Q: The target is a cysteine dioxygenase family protein from Actinomycetota.

Target sequence: MSLTTAELERFVASLAAAPELWHDHVRHQNDARVYEQIWDGDDVNAWVICWSEDQDTGFHDHDQSAAAIAVISGSVREDRLRLDGEPRSQWFGPGATLTVAPVAIHRVLHAGAGPAVTIHAYSPPLTRTGAYRLGPDGELERESLPFEEELRIEPARA

Starting minibinder: RKAFEDVLEEFRRALERNPGASQLARLVYRMFKREFARLQGAPEATMDEGTREAQGILNELRE

A: Every structure and binding outcome here is inferred by computation, not measured.

Q: The first round is Leu15Phe/Leu24Glu. What happens?

A: The binder's Leu15, in helix 1, rests against target Leu83, and its Leu24, in helix 2, sits among target Phe59, Leu81 and Leu140. The variant ranks far worse than the start, and no reliable binding arrangement emerges. Burying a charged glutamate among hydrophobic side chains is probably costly, though the bulkier phenylalanine may contribute.

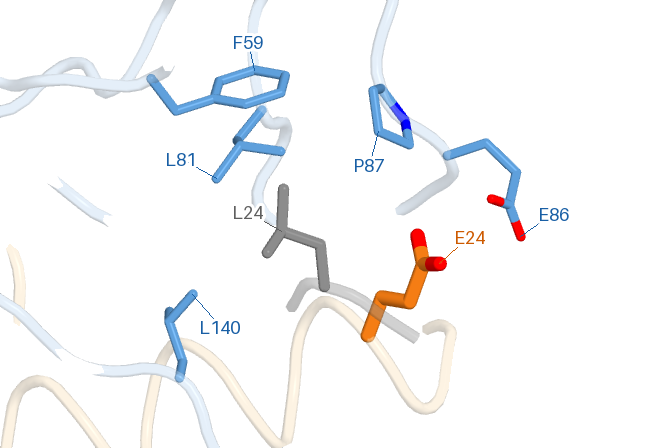
Leu24Glu beside target Phe59, Leu81 and Leu140, with the old side chain gray, the new one orange and target residues blue. The close-ups each come from a single predicted structure, whose polar contacts are dashed; the text counts only contacts that most of the models share.

Q: What about Ala25Arg/Leu27Met, both in helix 2?

A: Ala25 touches target Leu83, and Leu27 touches target Leu140. This is expected to be a much weaker binder, so the start is kept. Its placement is uncertain, but a long, charged arginine may fit poorly where a methyl group meets leucine.

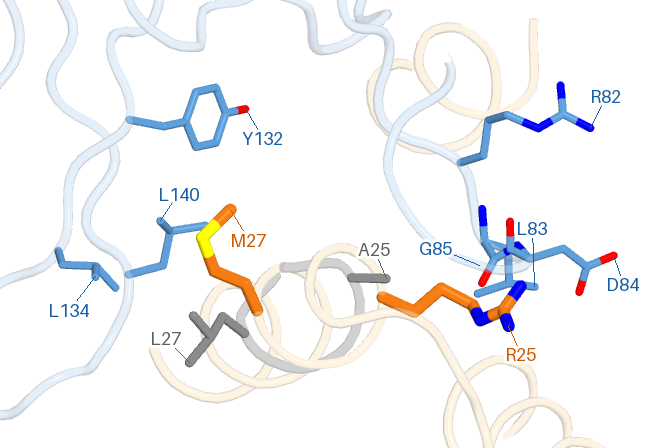
Ala25Arg/Leu27Met laid onto the earlier design's pose, near target Leu83 and Leu140.

Q: How does Ala21Ser/Arg34His fare?

A: Ala21, in a binder loop, grazes target Leu83 and Gly85. Arg34, in helix 2, lies against target Glu139, forms a salt bridge with it and hydrogen-bonds to the backbone of target Leu140. The pair ranks worse and is dropped. There is no dependable model of the complex, but histidine, shorter and mostly neutral, is unlikely to reproduce arginine's bonds.

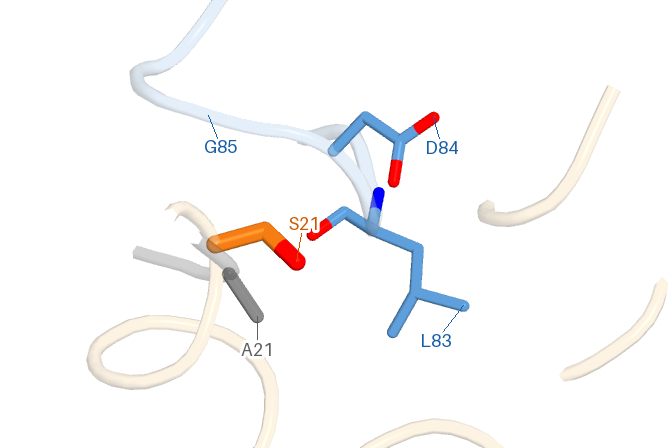
Ala21Ser laid onto the earlier design's pose, beside target Leu83, Asp84 and Gly85.

Q: And Leu24Val/Arg34Lys?

A: Leu24 reaches target Phe59, Leu81 and Leu140, while Arg34 holds target Glu139 and the Leu140 backbone. These mutations are predicted to destabilize the complex greatly, and neither is kept. The new contacts are unresolved. Valine stays hydrophobic and lysine stays positive, which suggests that reach or shape matters at one or both sites.

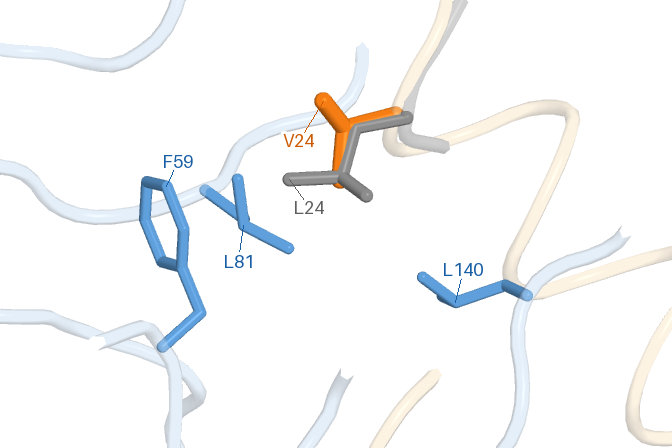
Leu24Val with target Phe59, Leu81 and Leu140.

Q: What does Ala25Val/Ile57Val do?

A: Ala25 lies against target Leu83, and Ile57, in helix 3, against target Val103. The result ranks far worse than the start, which stays in place. One side chain grows and the other shrinks, both remaining hydrophobic, and without a trustworthy structure the contacts offer no explanation.

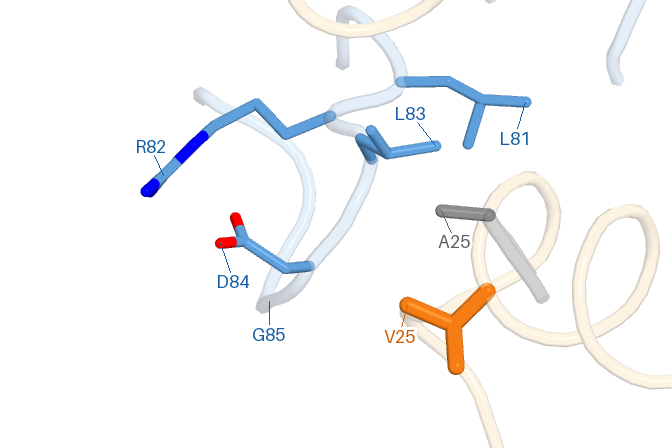
Ala25Val beside the target stretch from Leu81 to Gly85.

Q: What comes of Ser22Tyr/Met31Tyr?

A: The binder's loop residue Ser22 meets target Glu86, and Met31, in helix 2, meets target Tyr132 and Leu140. A much weaker binder is expected, and the pair is set aside. It has no clear docking position. Rigid aromatic rings may be hard to fit in place of a small serine or a flexible methionine.

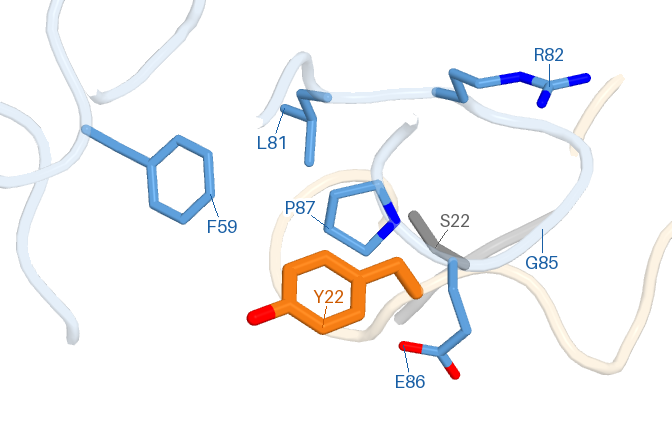
Ser22Tyr near target Gly85, Glu86 and Pro87.

Q: How about Ser22His/Glu53Tyr?

A: Ser22 touches target Glu86. Glu53, in helix 3, forms a salt bridge with target Arg142 but also lies near target Asp61, which shares its negative charge. The variant ranks worse and is dropped. Its geometry is uncertain; crowding at position 22 or a poor fit for tyrosine could outweigh any relief from repulsion.

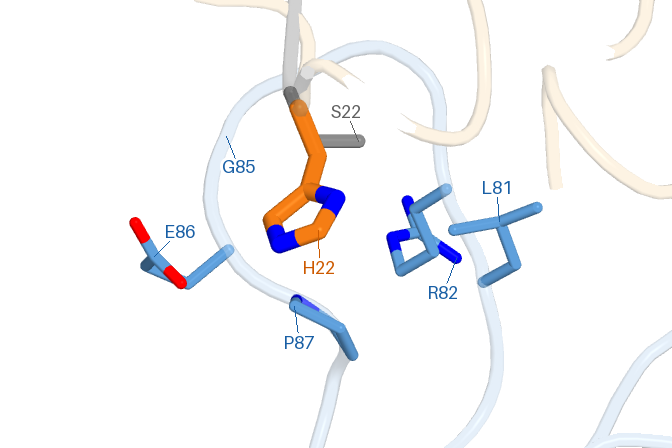
Ser22His near target Gly85, Glu86 and Pro87.

Q: What is predicted for Leu61Tyr/Glu63Gln?

A: Leu61, in helix 3, nestles against target Leu81, Arg82 and Leu83, and its backbone hydrogen-bonds to that of Leu83. Glu63, at the binder's tail, has no lasting contact. The mutations are predicted to destabilize the complex severely and are discarded. No settled arrangement emerges, but the larger, more polar tyrosine is the likelier cause, since it replaces an interface residue.

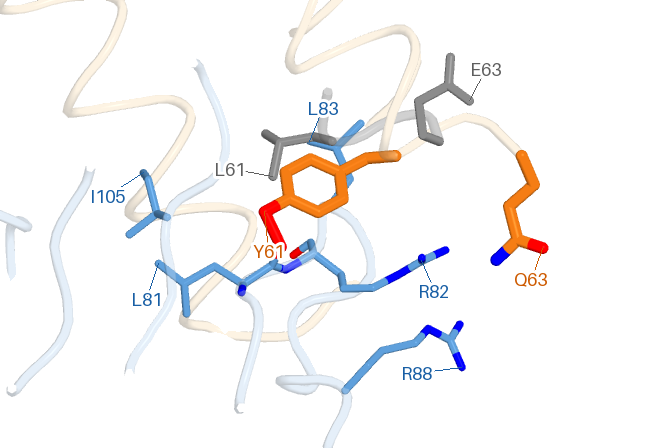
Leu61Tyr/Glu63Gln with target Leu81, Arg82, Leu83, Arg88 and Ile105.

Q: And Asn18Tyr/Ala21Tyr, in the loop after helix 1?

A: Asn18 brushes target Leu83 and Asp84, and Ala21 brushes target Leu83 and Gly85. This ranks far worse, leaving the start as the best design so far. The binder cannot be placed reliably. Perhaps the facing loops leave too little room for large rings.

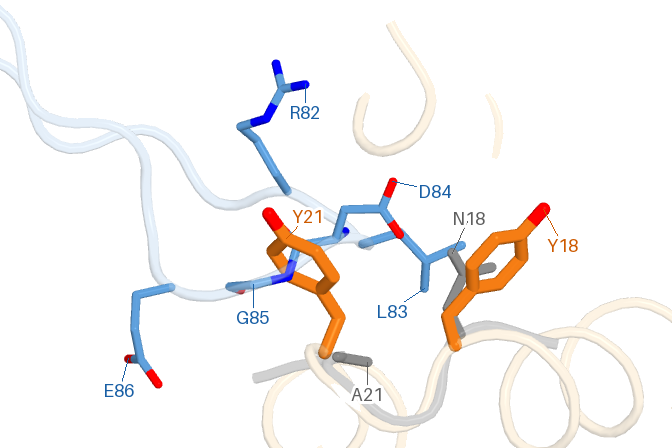
Asn18Tyr/Ala21Tyr laid onto the earlier design's pose, along target Arg82 to Glu86.

Q: What happens with Asp48Ala/Glu53His, in helix 3?

A: Asp48 has no persistent target contact, and Glu53 sits near both the attracting Arg142 and the repelling Asp61 of the target. The modelled interface improves greatly, and this becomes the best design so far. His53 lies against target Arg142, the binder's Val28 gains contact with target Leu140, and Ala48 stays off the interface. Removing negative charge near Asp61 may be worth more than the lost salt bridge. Alanine may also steady the helix, so neither mutation can take sole credit.

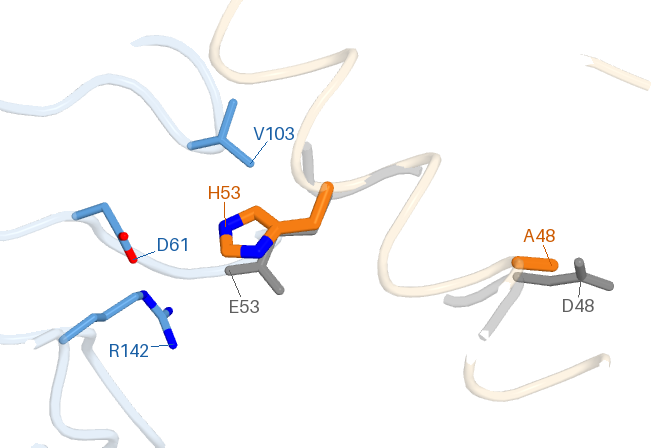
Asp48Ala/Glu53His with target Asp61, Val103 and Arg142.

Q: With Ala48 and His53 carried forward, what does Arg34Val/Leu61Phe do?

A: Arg34 bonds to target Glu139 and the Leu140 backbone, and Leu61 fits against target Leu81 through Leu83. The modelled interface deteriorates sharply, so neither is kept. Val34 makes no stable contact, while Phe61 touches target Leu83 and Asp84 without the backbone hydrogen bond. The binder's Asn18 also loses target Leu83, and its Leu24 loses target Phe59 and Leu140, suggesting that the whole binder sits differently.

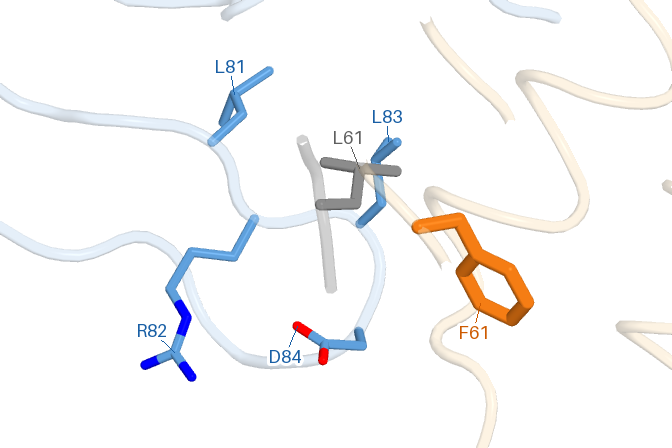
Leu61Phe beside target Leu81, Arg82, Leu83 and Asp84.

Q: How does Leu27Lys/Arg62Met compare?

A: Leu27 contacts target Leu140, and Arg62, in helix 3, only skims target Leu83. The variant ranks about the same and is not adopted. Lys27 lies along target Leu134 and Leu140 and hydrogen-bonds to the Gly138 backbone, while Met62 remains peripheral. The binder's Arg30 gains packing against target Glu139 as Arg34 loses it, and Met31 picks up target Glu141. Lysine's hydrocarbon stem can apparently stand in for leucine here.

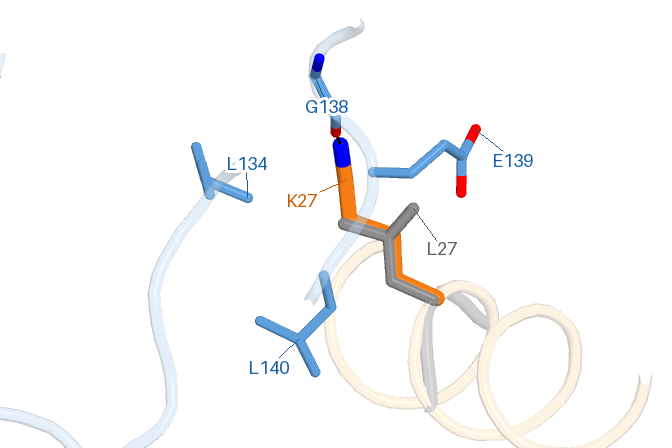
Leu27Lys with target Leu134, Gly138, Glu139 and Leu140.

Q: What about Met31Ala/Ile57Glu?

A: In the best design so far, Met31 touches target Tyr132, Leu140 and Arg142, and Ile57 touches target Val103 and Ile105. The variant is expected to be a far weaker binder and is dropped. Its contacts cannot be assigned, but alanine probably leaves a gap, and glutamate brings charge to a hydrophobic patch.

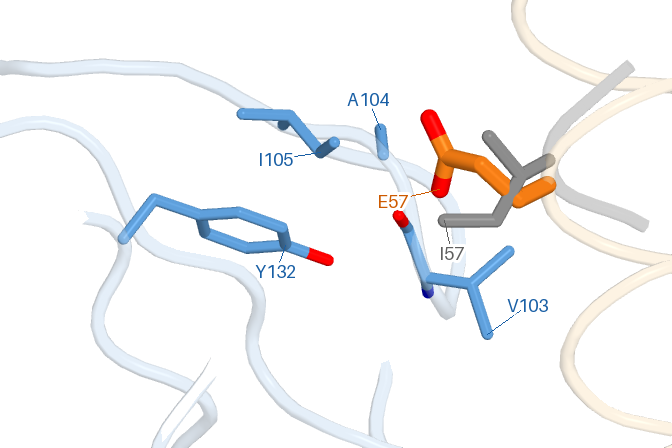
Ile57Glu near target Val103, Ala104, Ile105 and Tyr132.

Q: And Met31Asp/Ile57Met, at the same positions?

A: Met31 again starts against target Tyr132, Leu140 and Arg142, and Ile57 against target Val103 and Ile105. The pair ranks far worse and is not kept. No convincing complex emerges. A short, charged aspartate seems a poor partner for tyrosine and leucine, although methionine's effect cannot be separated from it.

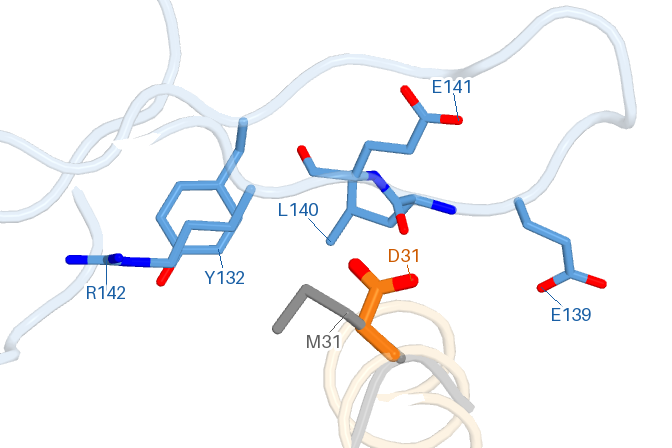
Met31Asp laid onto the earlier design's pose, near target Tyr132, Leu140 and Arg142.

Q: What follows from Asn18Ile/Gly56Val?

A: Asn18 now rests on target Leu83, and Gly56, in helix 3, just reaches target Val103. The mutations are predicted to destabilize the complex greatly and are left behind. Ile18 touches target Leu83 and Asp84, and Val56 meets Val103. The binder's Ser22 trades target Glu86 for a backbone hydrogen bond with Leu83, while its Ala25 and Arg30 gain packing against target Leu83 and Glu139, respectively. These added contacts do not explain the decline.

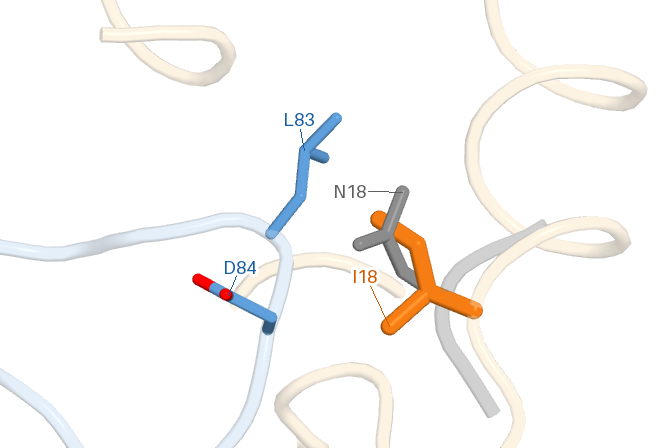
Asn18Ile beside target Leu83 and Asp84.

Q: How does the round with Arg30Lys/Ile57Gln go?

A: Arg30, in helix 2, forms a salt bridge with target Glu139, and Ile57 covers target Val103 and Ile105. The modelled interface deteriorates, and the pair is dropped. Lys30 has no lasting contact. Gln57 keeps isoleucine's partners and hydrogen-bonds to target Asp61, Tyr132 and the Val103 backbone, but the binder's His53 loses target Arg142. The new bonds may not repay the lost contacts and the cost of stripping water from glutamine.

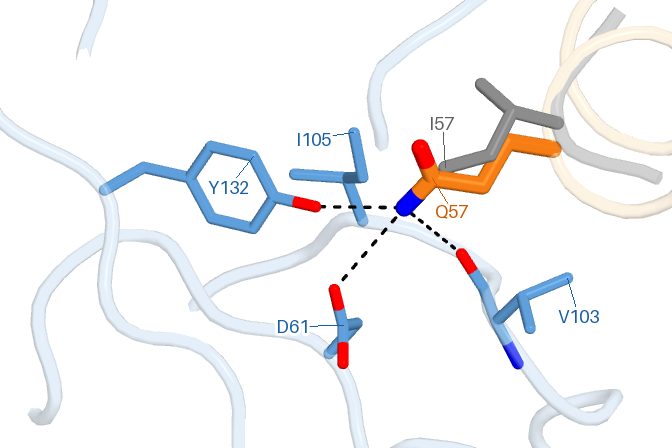
Ile57Gln with target Asp61, Val103, Ile105 and Tyr132.

Q: What does Met31Glu/His53Arg give?

A: Met31 lies against target Tyr132, Leu140 and Arg142, and His53 also touches that arginine. A much weaker binder is expected, so both residues stay as they are. The binding geometry is unresolved. Glutamate may disrupt hydrophobic packing, and the new arginine may repel target Arg142.

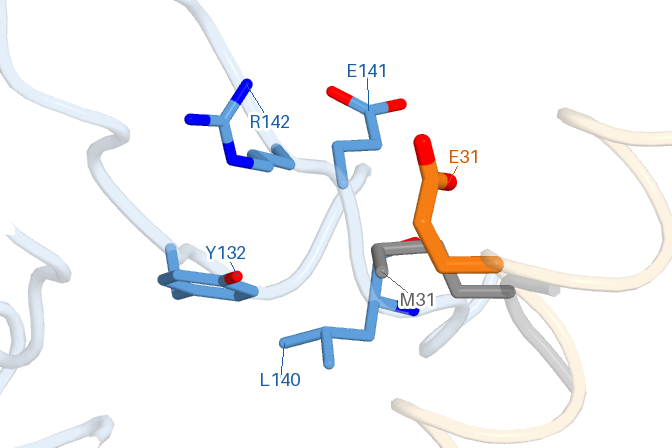
Met31Glu near target Tyr132, Leu140, Glu141 and Arg142.

Q: What about Ala25Val/Ile57Val, now alongside Ala48 and His53?

A: Here Ala25 only grazes target Leu81, Arg82 and Leu83, while Ile57 contacts target Val103 and Ile105. The variant ranks better and is carried forward. Val25 meets target Leu81, and Val57 keeps Val103 while the binder's Val28 takes up Ile105. In helix 1, Ala14 replaces Leu15 against target Leu83. The same pair ranks far worse on the starting design, so its value depends on context; perhaps Ala48 and His53 allow a seating that suits the valines.

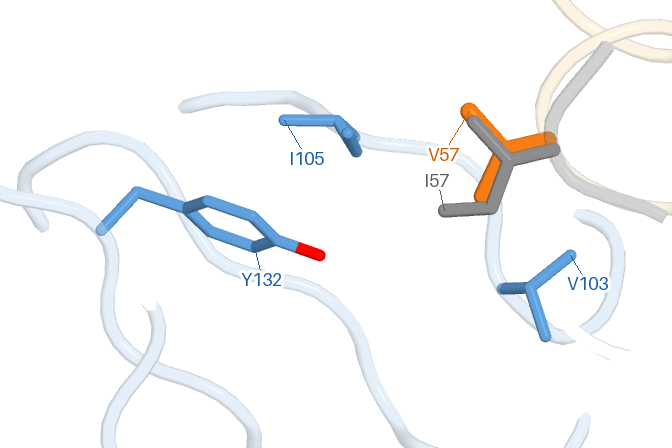
Ile57Val with target Val103, Ile105 and Tyr132.

Q: Which design is best overall?

A: The one carrying Ala25Val/Asp48Ala/Glu53His/Ile57Val. It ranks far better than the start, and its interface is predicted with confidence.

Final sequence: RKAFEDVLEEFRRALERNPGASQLVRLVYRMFKREFARLQGAPEATMAEGTRHAQGVLNELRE

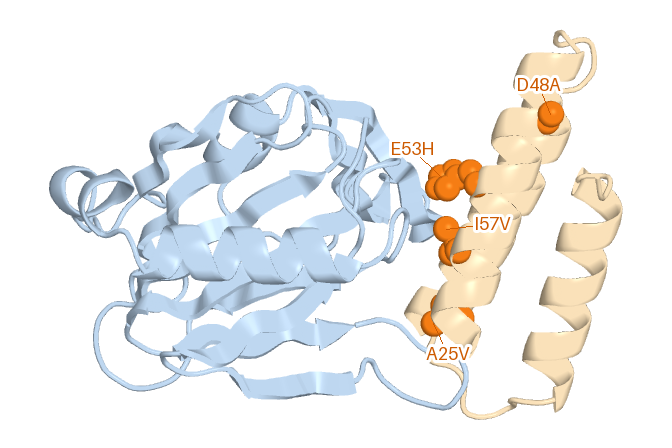
The whole final complex, with the target pale blue, the binder pale orange and side chains that differ from the start as orange spheres.

Q: What does this target want from a binder?

A: The predictions favor a hydrophobic face of moderately sized side chains. From helix 2, Leu24 meets target Phe59, Leu81 and Leu140, supported by Val25, Leu27 and Val28, while Met31 covers target Tyr132. From helix 3, Val57 meets target Val103, and Leu61 fits against target Leu81 through Leu83 with a backbone hydrogen bond. Around that face, they favor arginines at binder positions 30 and 34 for target Glu139, and histidine at 53 beside target Arg142, together with alanine at 48. Position 27 appears to tolerate lysine.

They disfavor variants with acids at binder positions 24, 31 or 57, aromatic rings at 61 or in the loop from 18 to 22, or a replacement for Arg34. Because the mutations come in pairs, each single-site preference is an inference, and the valines at 25 and 57 are favored only with Ala48 and His53 present.